The nanobody in this study covered a mostly helical surface on a glyoxalase from Dyadobacter. One side of the patch offered an arginine, a glutamine and an exposed isoleucine, and the other a small alanine among polar and charged neighbors.

Target sequence: MSENTEILLSLRPVIETEPAINPSEKFQNETLRPILKFQNDTLIRVVRQYAFNRKTKLSQLTEADKKLYITNVLRQDIKLHSLLKGIVIGHFTEEEWLIYIAHEADVNRRISNLILQRLLSNLAEL

Starting nanobody sequence: EVQLVESGGGLVQAGGSLRLSCVASGITLSGDQLAWYRQPPGNERDWVATIDEGGTFYADSVKGRFTVSRDNAKNTLYLQMNSLEPEDTATYYCWDFDYEIWGQGTLVTVSS

A model of the two together, with the target as the first chain:
Amino acid sequence: MSENTEILLSLRPVIETEPAINPSEKFQNETLRPILKFQNDTLIRVVRQYAFNRKTKLSQLTEADKKLYITNVLRQDIKLHSLLKGIVIGHFTEEEWLIYIAHEADVNRRISNLILQRLLSNLAEL
Amino acid sequence: EVQLVESGGGLVQAGGSLRLSCVASGITLSGDQLAWYRQPPGNERDWVATIDEGGTFYADSVKGRFTVSRDNAKNTLYLQMNSLEPEDTATYYCWDFDYEIWGQGTLVTVSS
């Protein structure tokens, strides 16, 4: 077991989840959601800086326009999309990495959806 | 082996039309978030269009002229390009957000 495994696991908050139906949902609930909660503020800061650098005044947009903006930039900008996913993937243990590469497309889709949901749940902080 | 292969590019006069195809092998495109990008000569790749479960989405510069679609039975992503302008000259690439892979590109040249 790598020395990083204990450290990485220790960072994760405890999250109440419903029993998993399948291995993909188990990975989402036990790995992805805790990491996303831990990195919540980092995801927000990255998006705020992204918008600032492009002279978009997010705080001045209506809630509906913020949702549209966030959804659109994740659909268009590969560099932003990959940066946000990298924040999550960077917290994987060796075992979790092996699961990731075996199910890469499914895990990537789940990460992308969870990032979007989390950003849309935090519009007040954007 | 996992690949995306674009085709359908070529030389066309302004006002013309082309249909680009991106055929996948080794993966299934159905349900994936897919996009077209283009790289004009000497420039960076620009986003053109995305298709996902939420619908189709387009850059302002191509809206109304280009249509992205997919045919799941043929495992193929399409880009229908109408009313082409010289500014549309670029190498066009398909991208799969779920597998994070690019095709090799197909060149479109629009002459005035």

Nothing was measured in a laboratory: all structures were computed, and each effect was judged by a prediction model's score for the interface. Residues are numbered sequentially along each chain, without an antibody numbering scheme. Every round changed the parent, meaning the best design up to that point.

Round 1 made Gln33Met/Asp98Tyr. In CDR1, Gln33 only grazed the target's Arg75 and His81. In CDR3, Asp98 lay against target Ala105 and Arg109, with a salt bridge to the latter and a backbone hydrogen bond to Asn108. The variant was a better predicted binder and became the parent. Met33 and the binder's Thr50 now packed against Arg75, while Tyr98 kept the packing and backbone bond. Arg109 lost its salt bridges to both position 98 and the binder's Asp32, so added nonpolar contact may have outweighed exposed charge pairs.

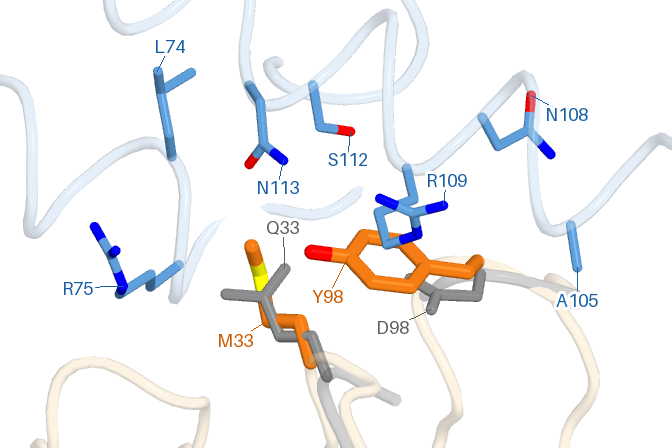
Asp98Tyr and Gln33Met near target Arg75, Ala105, Asn108 and Arg109, with old side chains gray, new ones orange and target residues blue. Throughout, dashed lines are the polar contacts of just the one model drawn; a bond that most other predictions lack is treated as absent in the text.

Round 2 tried Thr50Tyr/Phe57Asp/Tyr98Gln. Thr50 and Phe57 of CDR2 both rested on target Arg75, with Thr50 also hydrogen-bonding to its backbone, and Tyr98 covered Ala105 and Arg109. Predicted affinity was far lower. Asp57 gained a salt bridge to Arg75 and Gln98 kept its predecessor's contacts, but the bond from position 50 and the Met33 packing disappeared. A bulky tyrosine may have disturbed the fit around the arginine.

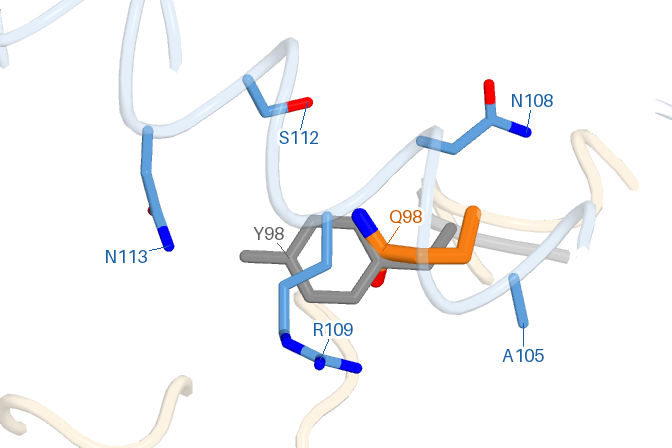
Tyr98Gln beside target Ala105, Asn108 and Arg109.

Round 3 combined Phe57Tyr/Phe97Asn/Tyr99Phe. Phe57 touched target Arg75, Phe97 in CDR3 spanned Arg75, Ile78 and His81, and Tyr99 leaned on Ala105. The result was a large predicted loss, with no reliable binding pose. The other two swaps were conservative, so replacing a central ring with a small polar amide was the likeliest cause.

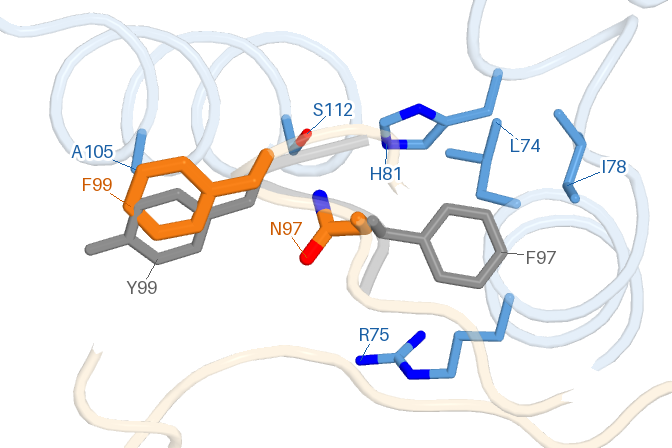
Phe97Asn and Tyr99Phe, overlaid on the parent's pose near target Arg75, Ile78, His81 and Ala105.

Round 4 revisited those positions and contacts with Phe57Tyr/Phe97Ile/Tyr99Leu. This set was computed to be strongly unfavorable, and its placement was uncertain. Isoleucine kept position 97 hydrophobic, but perhaps could not bridge three target residues as a flat ring did.

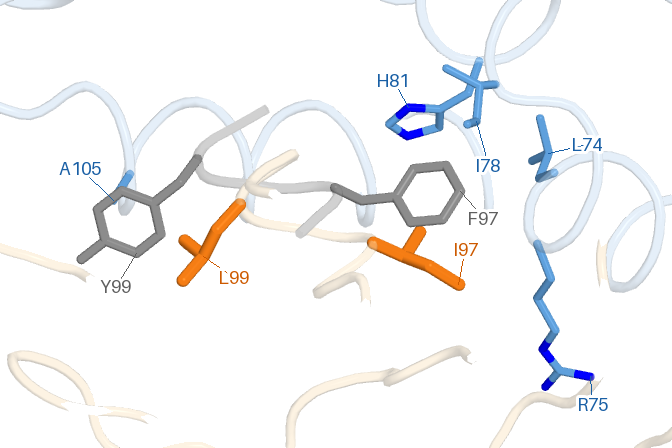
Phe97Ile and Tyr99Leu near target Arg75, Ile78, His81 and Ala105.

Round 5 introduced Asp52Gly/Tyr99Asp. Asp52 in CDR2 packed against target Arg75 and paired with its charge, while Tyr99 contacted Ala105. The variant was far inferior by the score and could not be docked with confidence. It gave up a salt bridge and put an acid near the target's Glu104, either of which might have been costly.

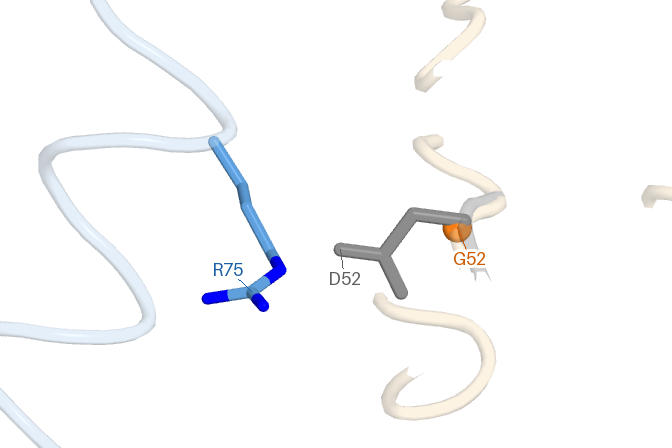
Asp52Gly, overlaid on the parent's pose beside target Arg75.

Round 6 made Asp52Ser/Tyr98Trp, altering the salt bridge partner of target Arg75 and the ring over Ala105 and Arg109. This was a much poorer predicted binder, without a dependable pose. Serine could not balance the arginine's charge, and tryptophan may also have been too large.

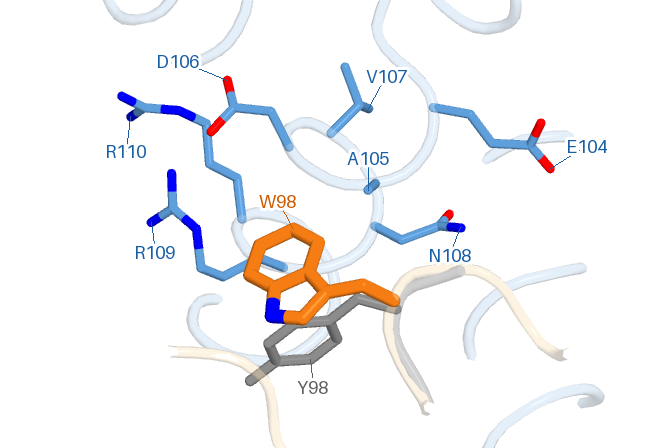
Tyr98Trp, overlaid on the parent's pose among target Ala105, Asn108 and Arg109.

Round 7 paired Tyr99Leu/Glu100Asn in CDR3. Tyr99 sat on target Ala105, and Glu100 formed a salt bridge with Lys85 while lying near the like-charged Glu104. Predicted affinity fell sharply, and no trustworthy complex emerged. Losing the attraction to the lysine may have mattered more than relieving the repulsion, although the leucine could have contributed.

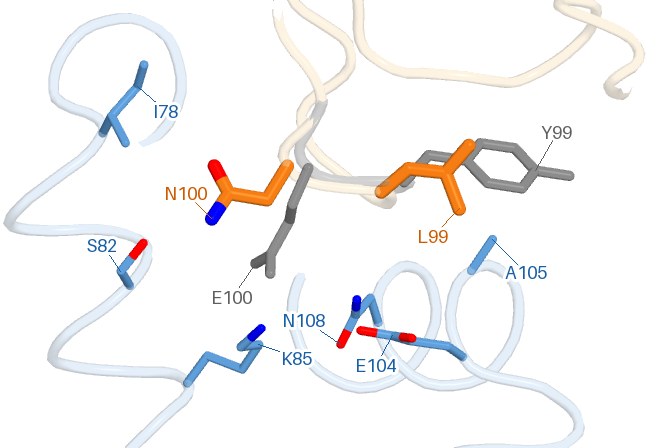
Tyr99Leu and Glu100Asn, overlaid on the parent's pose near target Lys85, Glu104 and Ala105.

Round 8 tested Asp32Asn/Tyr99Val. Asp32 in CDR1 had no lasting contact with the target by this stage, and Tyr99 still rested on Ala105. The pair gave a predicted gain and was carried forward. Asn32 stayed clear of the target, and Val99 merely brushed Glu104 and Ala105. The contacts did not explain the gain, but a ring at 99 was evidently dispensable.

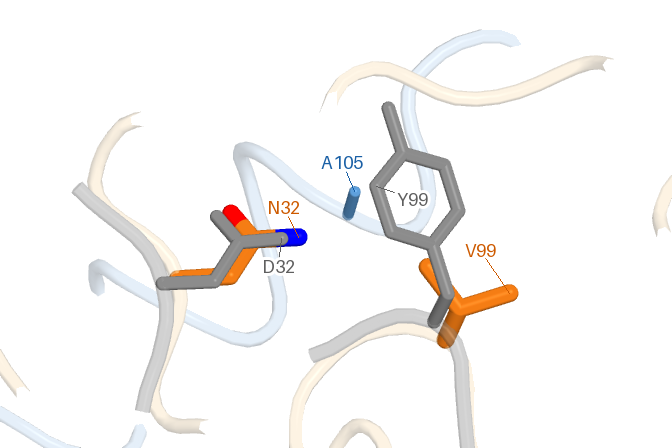
Tyr99Val and Asp32Asn, with target Ala105.

Round 9 applied Asp52Ser/Tyr98Pro. Asp52 held target Arg75, and Tyr98 lay across Ala105, Asn108 and Arg109, its backbone bonded to Asn108. The changes were computed to be highly unfavorable and left the pose unresolved. Besides the missing charge at 52, proline has no backbone amide hydrogen and could have distorted CDR3.

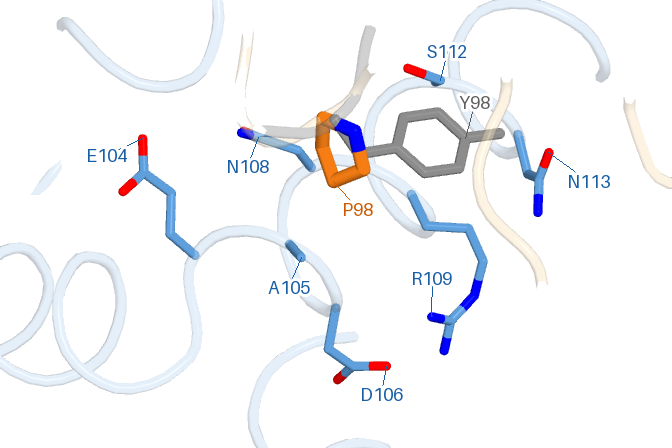
Tyr98Pro, overlaid on the parent's pose near target Ala105, Asn108 and Arg109.

Round 10 brought together Thr50Tyr/Asp52Trp/Tyr98Ser. Thr50 and Asp52 bound the backbone and side chain of target Arg75, respectively, and Tyr98 covered Ala105, Asn108 and Arg109. A large predicted loss followed, with no convincing pose. Two big rings probably crowded the arginine, while serine offered little packing surface.

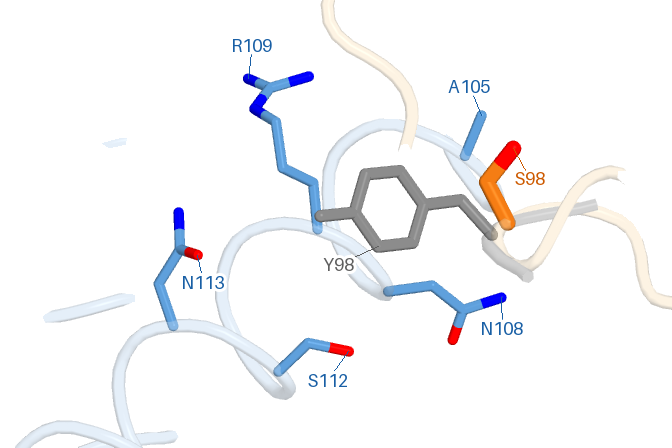
Tyr98Ser, overlaid on the parent's pose beside target Ala105, Asn108 and Arg109.

Round 11 made Gly31Asp/Phe97Leu/Glu100Pro. Gly31 in CDR1 skimmed target Arg109, Phe97 contacted Arg75, Ile78 and His81, and Glu100 paired with Lys85. By the score, the variant was far inferior, and its position on the target was uncertain. Removing both a ring and a salt bridge from CDR3 plausibly outweighed any benefit of an acid near Arg109.

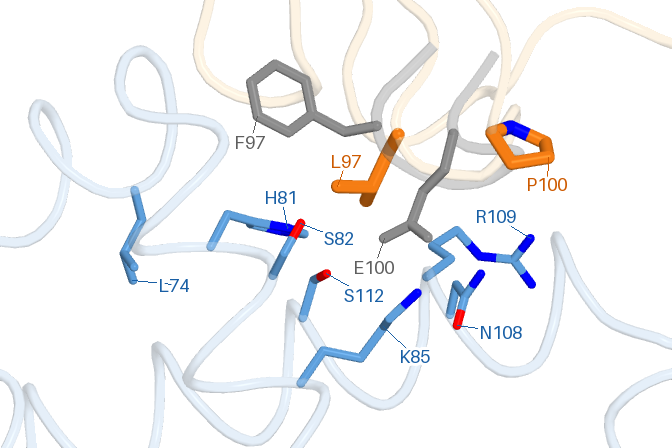
Phe97Leu and Glu100Pro, overlaid on the parent's pose near target His81 and Lys85.

Round 12 tried Phe57Tyr/Phe97Arg. Both phenylalanines touched target Arg75, and Phe97 also reached Ile78 and His81. Predicted affinity was much lower. Tyr57 stayed on Arg75, while Arg97 hydrogen-bonded to the backbones of Leu74 and Arg75 and kept His81, but left Ile78. Arg75 also lost its packing with the binder's Met33 and Asp52 and its bond to Thr50, suggesting that the new bonds came at the expense of the surrounding fit.

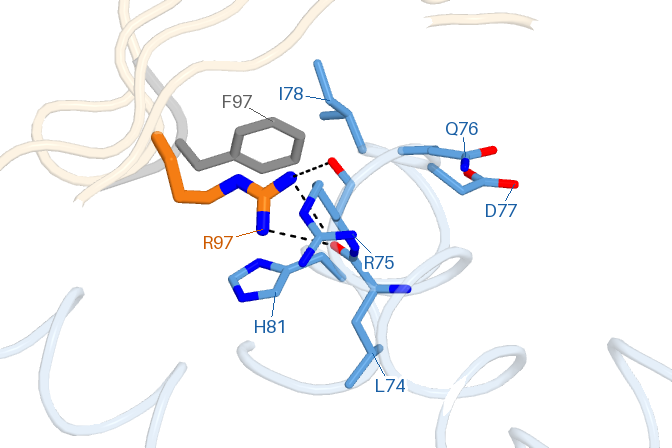
Phe97Arg among target Leu74, Arg75, Ile78 and His81.

Round 13 introduced Gly31Ala/Gly54Arg/Phe57Leu. Gly31 skimmed target Arg109, Gly54 in CDR2 made no consistent contact, and Phe57 rested on Arg75. This was a better predicted binder and became the parent. Arg54 packed against Arg75 and hydrogen-bonded to target Asn113, Leu57 reached Asn72 as well as Arg75, and the binder's Gly55 gained a backbone bond to Arg75. Ala31 had no stable contact, so the broader CDR2 footprint was the likely reason, though no change was tested alone.

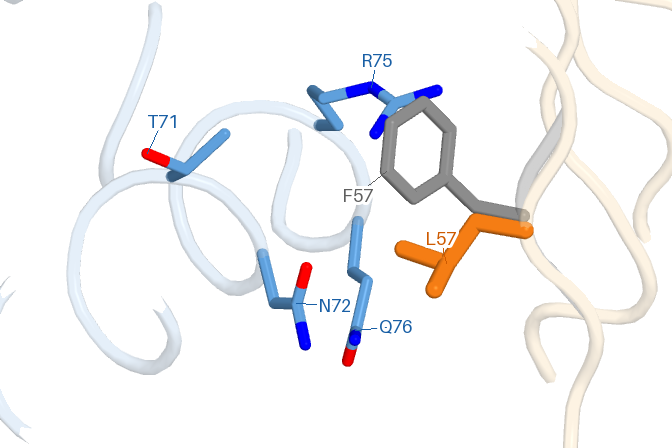
Phe57Leu beside target Asn72 and Arg75.

Round 14 tested Thr56Ile/Tyr98Leu. Thr56 in CDR2 lay at the fringe of target Arg75, and Tyr98 covered Ala105, Asn108 and Arg109. The pair was computed to be very unfavorable. Ile56 remained peripheral, Leu98 lost Ala105, and Met33 slipped off Arg75. The binder's Ala31 and Glu100 gained hydrogen bonds to Arg109 and Ser82, and Glu100 was no longer close to Glu104, but these shifts apparently did not make up for the lost packing.

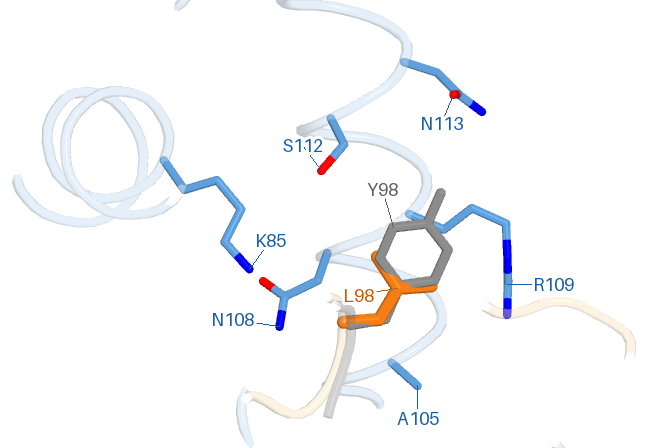
Tyr98Leu near target Ala105, Asn108 and Arg109.

Round 15 made Phe97Leu/Tyr98Leu. Phe97 contacted target Arg75, Gln76, Ile78 and His81, while Tyr98 contacted Ala105, Asn108 and Arg109. The predicted loss was large, and no pose was credible. Two leucines probably could not fill the space that the adjacent rings had occupied.

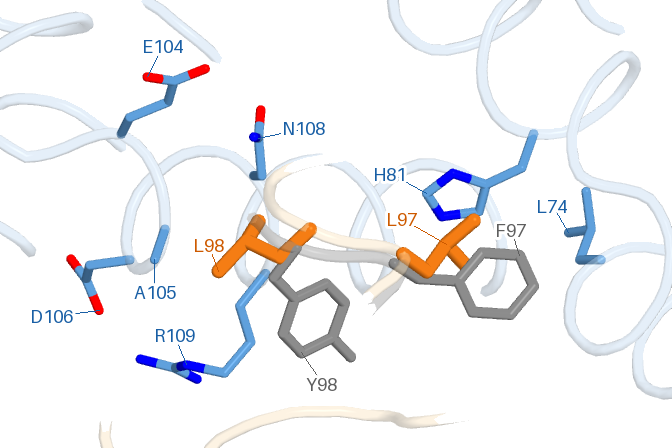
Phe97Leu and Tyr98Leu, overlaid on the parent's pose near target His81, Ala105, Asn108 and Arg109.

Round 16 restored three starting residues with Arg54Gly/Leu57Phe/Tyr98Asp. Arg54 touched target Arg75 and Asn113, Leu57 touched Asn72 and Arg75, and Tyr98 lay on Ala105, Asn108 and Arg109. The variant was a far poorer predicted binder. The contacts from position 54, the Asn72 packing and the Gly55 bond all vanished. Asp98 bonded to the Arg109 backbone without recovering its salt bridge, and the binder's Phe97 gained a backbone bond to Lys85. The result supported the value of the three earlier changes as a group.

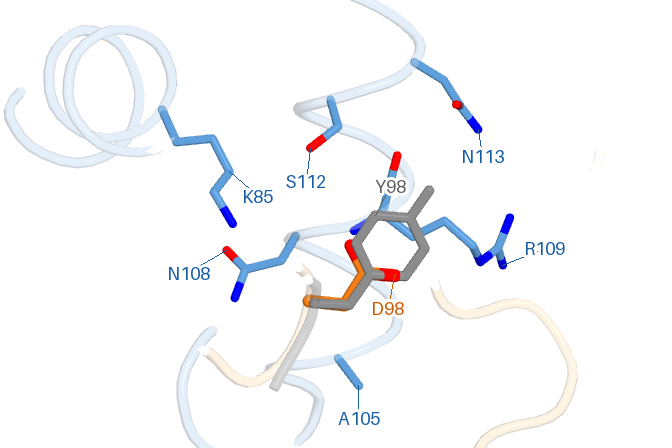
Tyr98Asp beside target Ala105, Asn108 and Arg109.

The best design overall came from round 13 and carried Gly31Ala/Asp32Asn/Gln33Met/Gly54Arg/Phe57Leu/Asp98Tyr/Tyr99Val. It was a far better predicted binder than the start, with a confidently modelled interface.

Final nanobody sequence: EVQLVESGGGLVQAGGSLRLSCVASGITLSANMLAWYRQPPGNERDWVATIDERGTLYADSVKGRFTVSRDNAKNTLYLQMNSLEPEDTATYYCWDFYVEIWGQGTLVTVSS

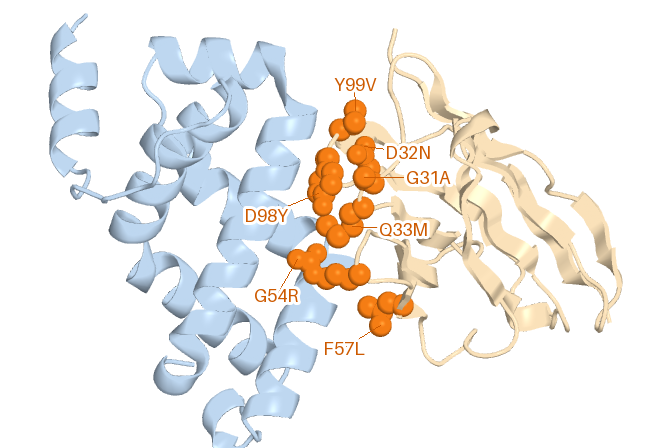
The final complex, with the target pale blue, the binder pale orange and side chains that differ from the start as orange spheres.

The predictions favored surrounding the target's Arg75. The binder did this with an acid at 52, a small hydrogen-bonding threonine at 50, nonpolar packing from Met33 and Leu57, the Gly55 backbone, and a long Arg54 that also reached Asn113. Around target Gln76 and Ile78, they favored an aromatic ring at 97, backed by the binder's Tyr37, Trp47, Trp95 and Trp102, which were never varied. Tyrosine at 98 suited target Ala105, Asn108 and Arg109, and glutamate at 100 complemented Lys85. Positions 31, 32 and 99 contributed little direct contact in the end.

Because changes always came in groups, the warnings are inferences too. The predictions argued against bulky rings at 50 or 52, removing the acids at 52 or 100, and replacing Phe97 or Tyr98, even with other hydrophobic residues. On this surface, a new salt bridge or hydrogen bond did not appear to pay when it came with looser packing around Arg75.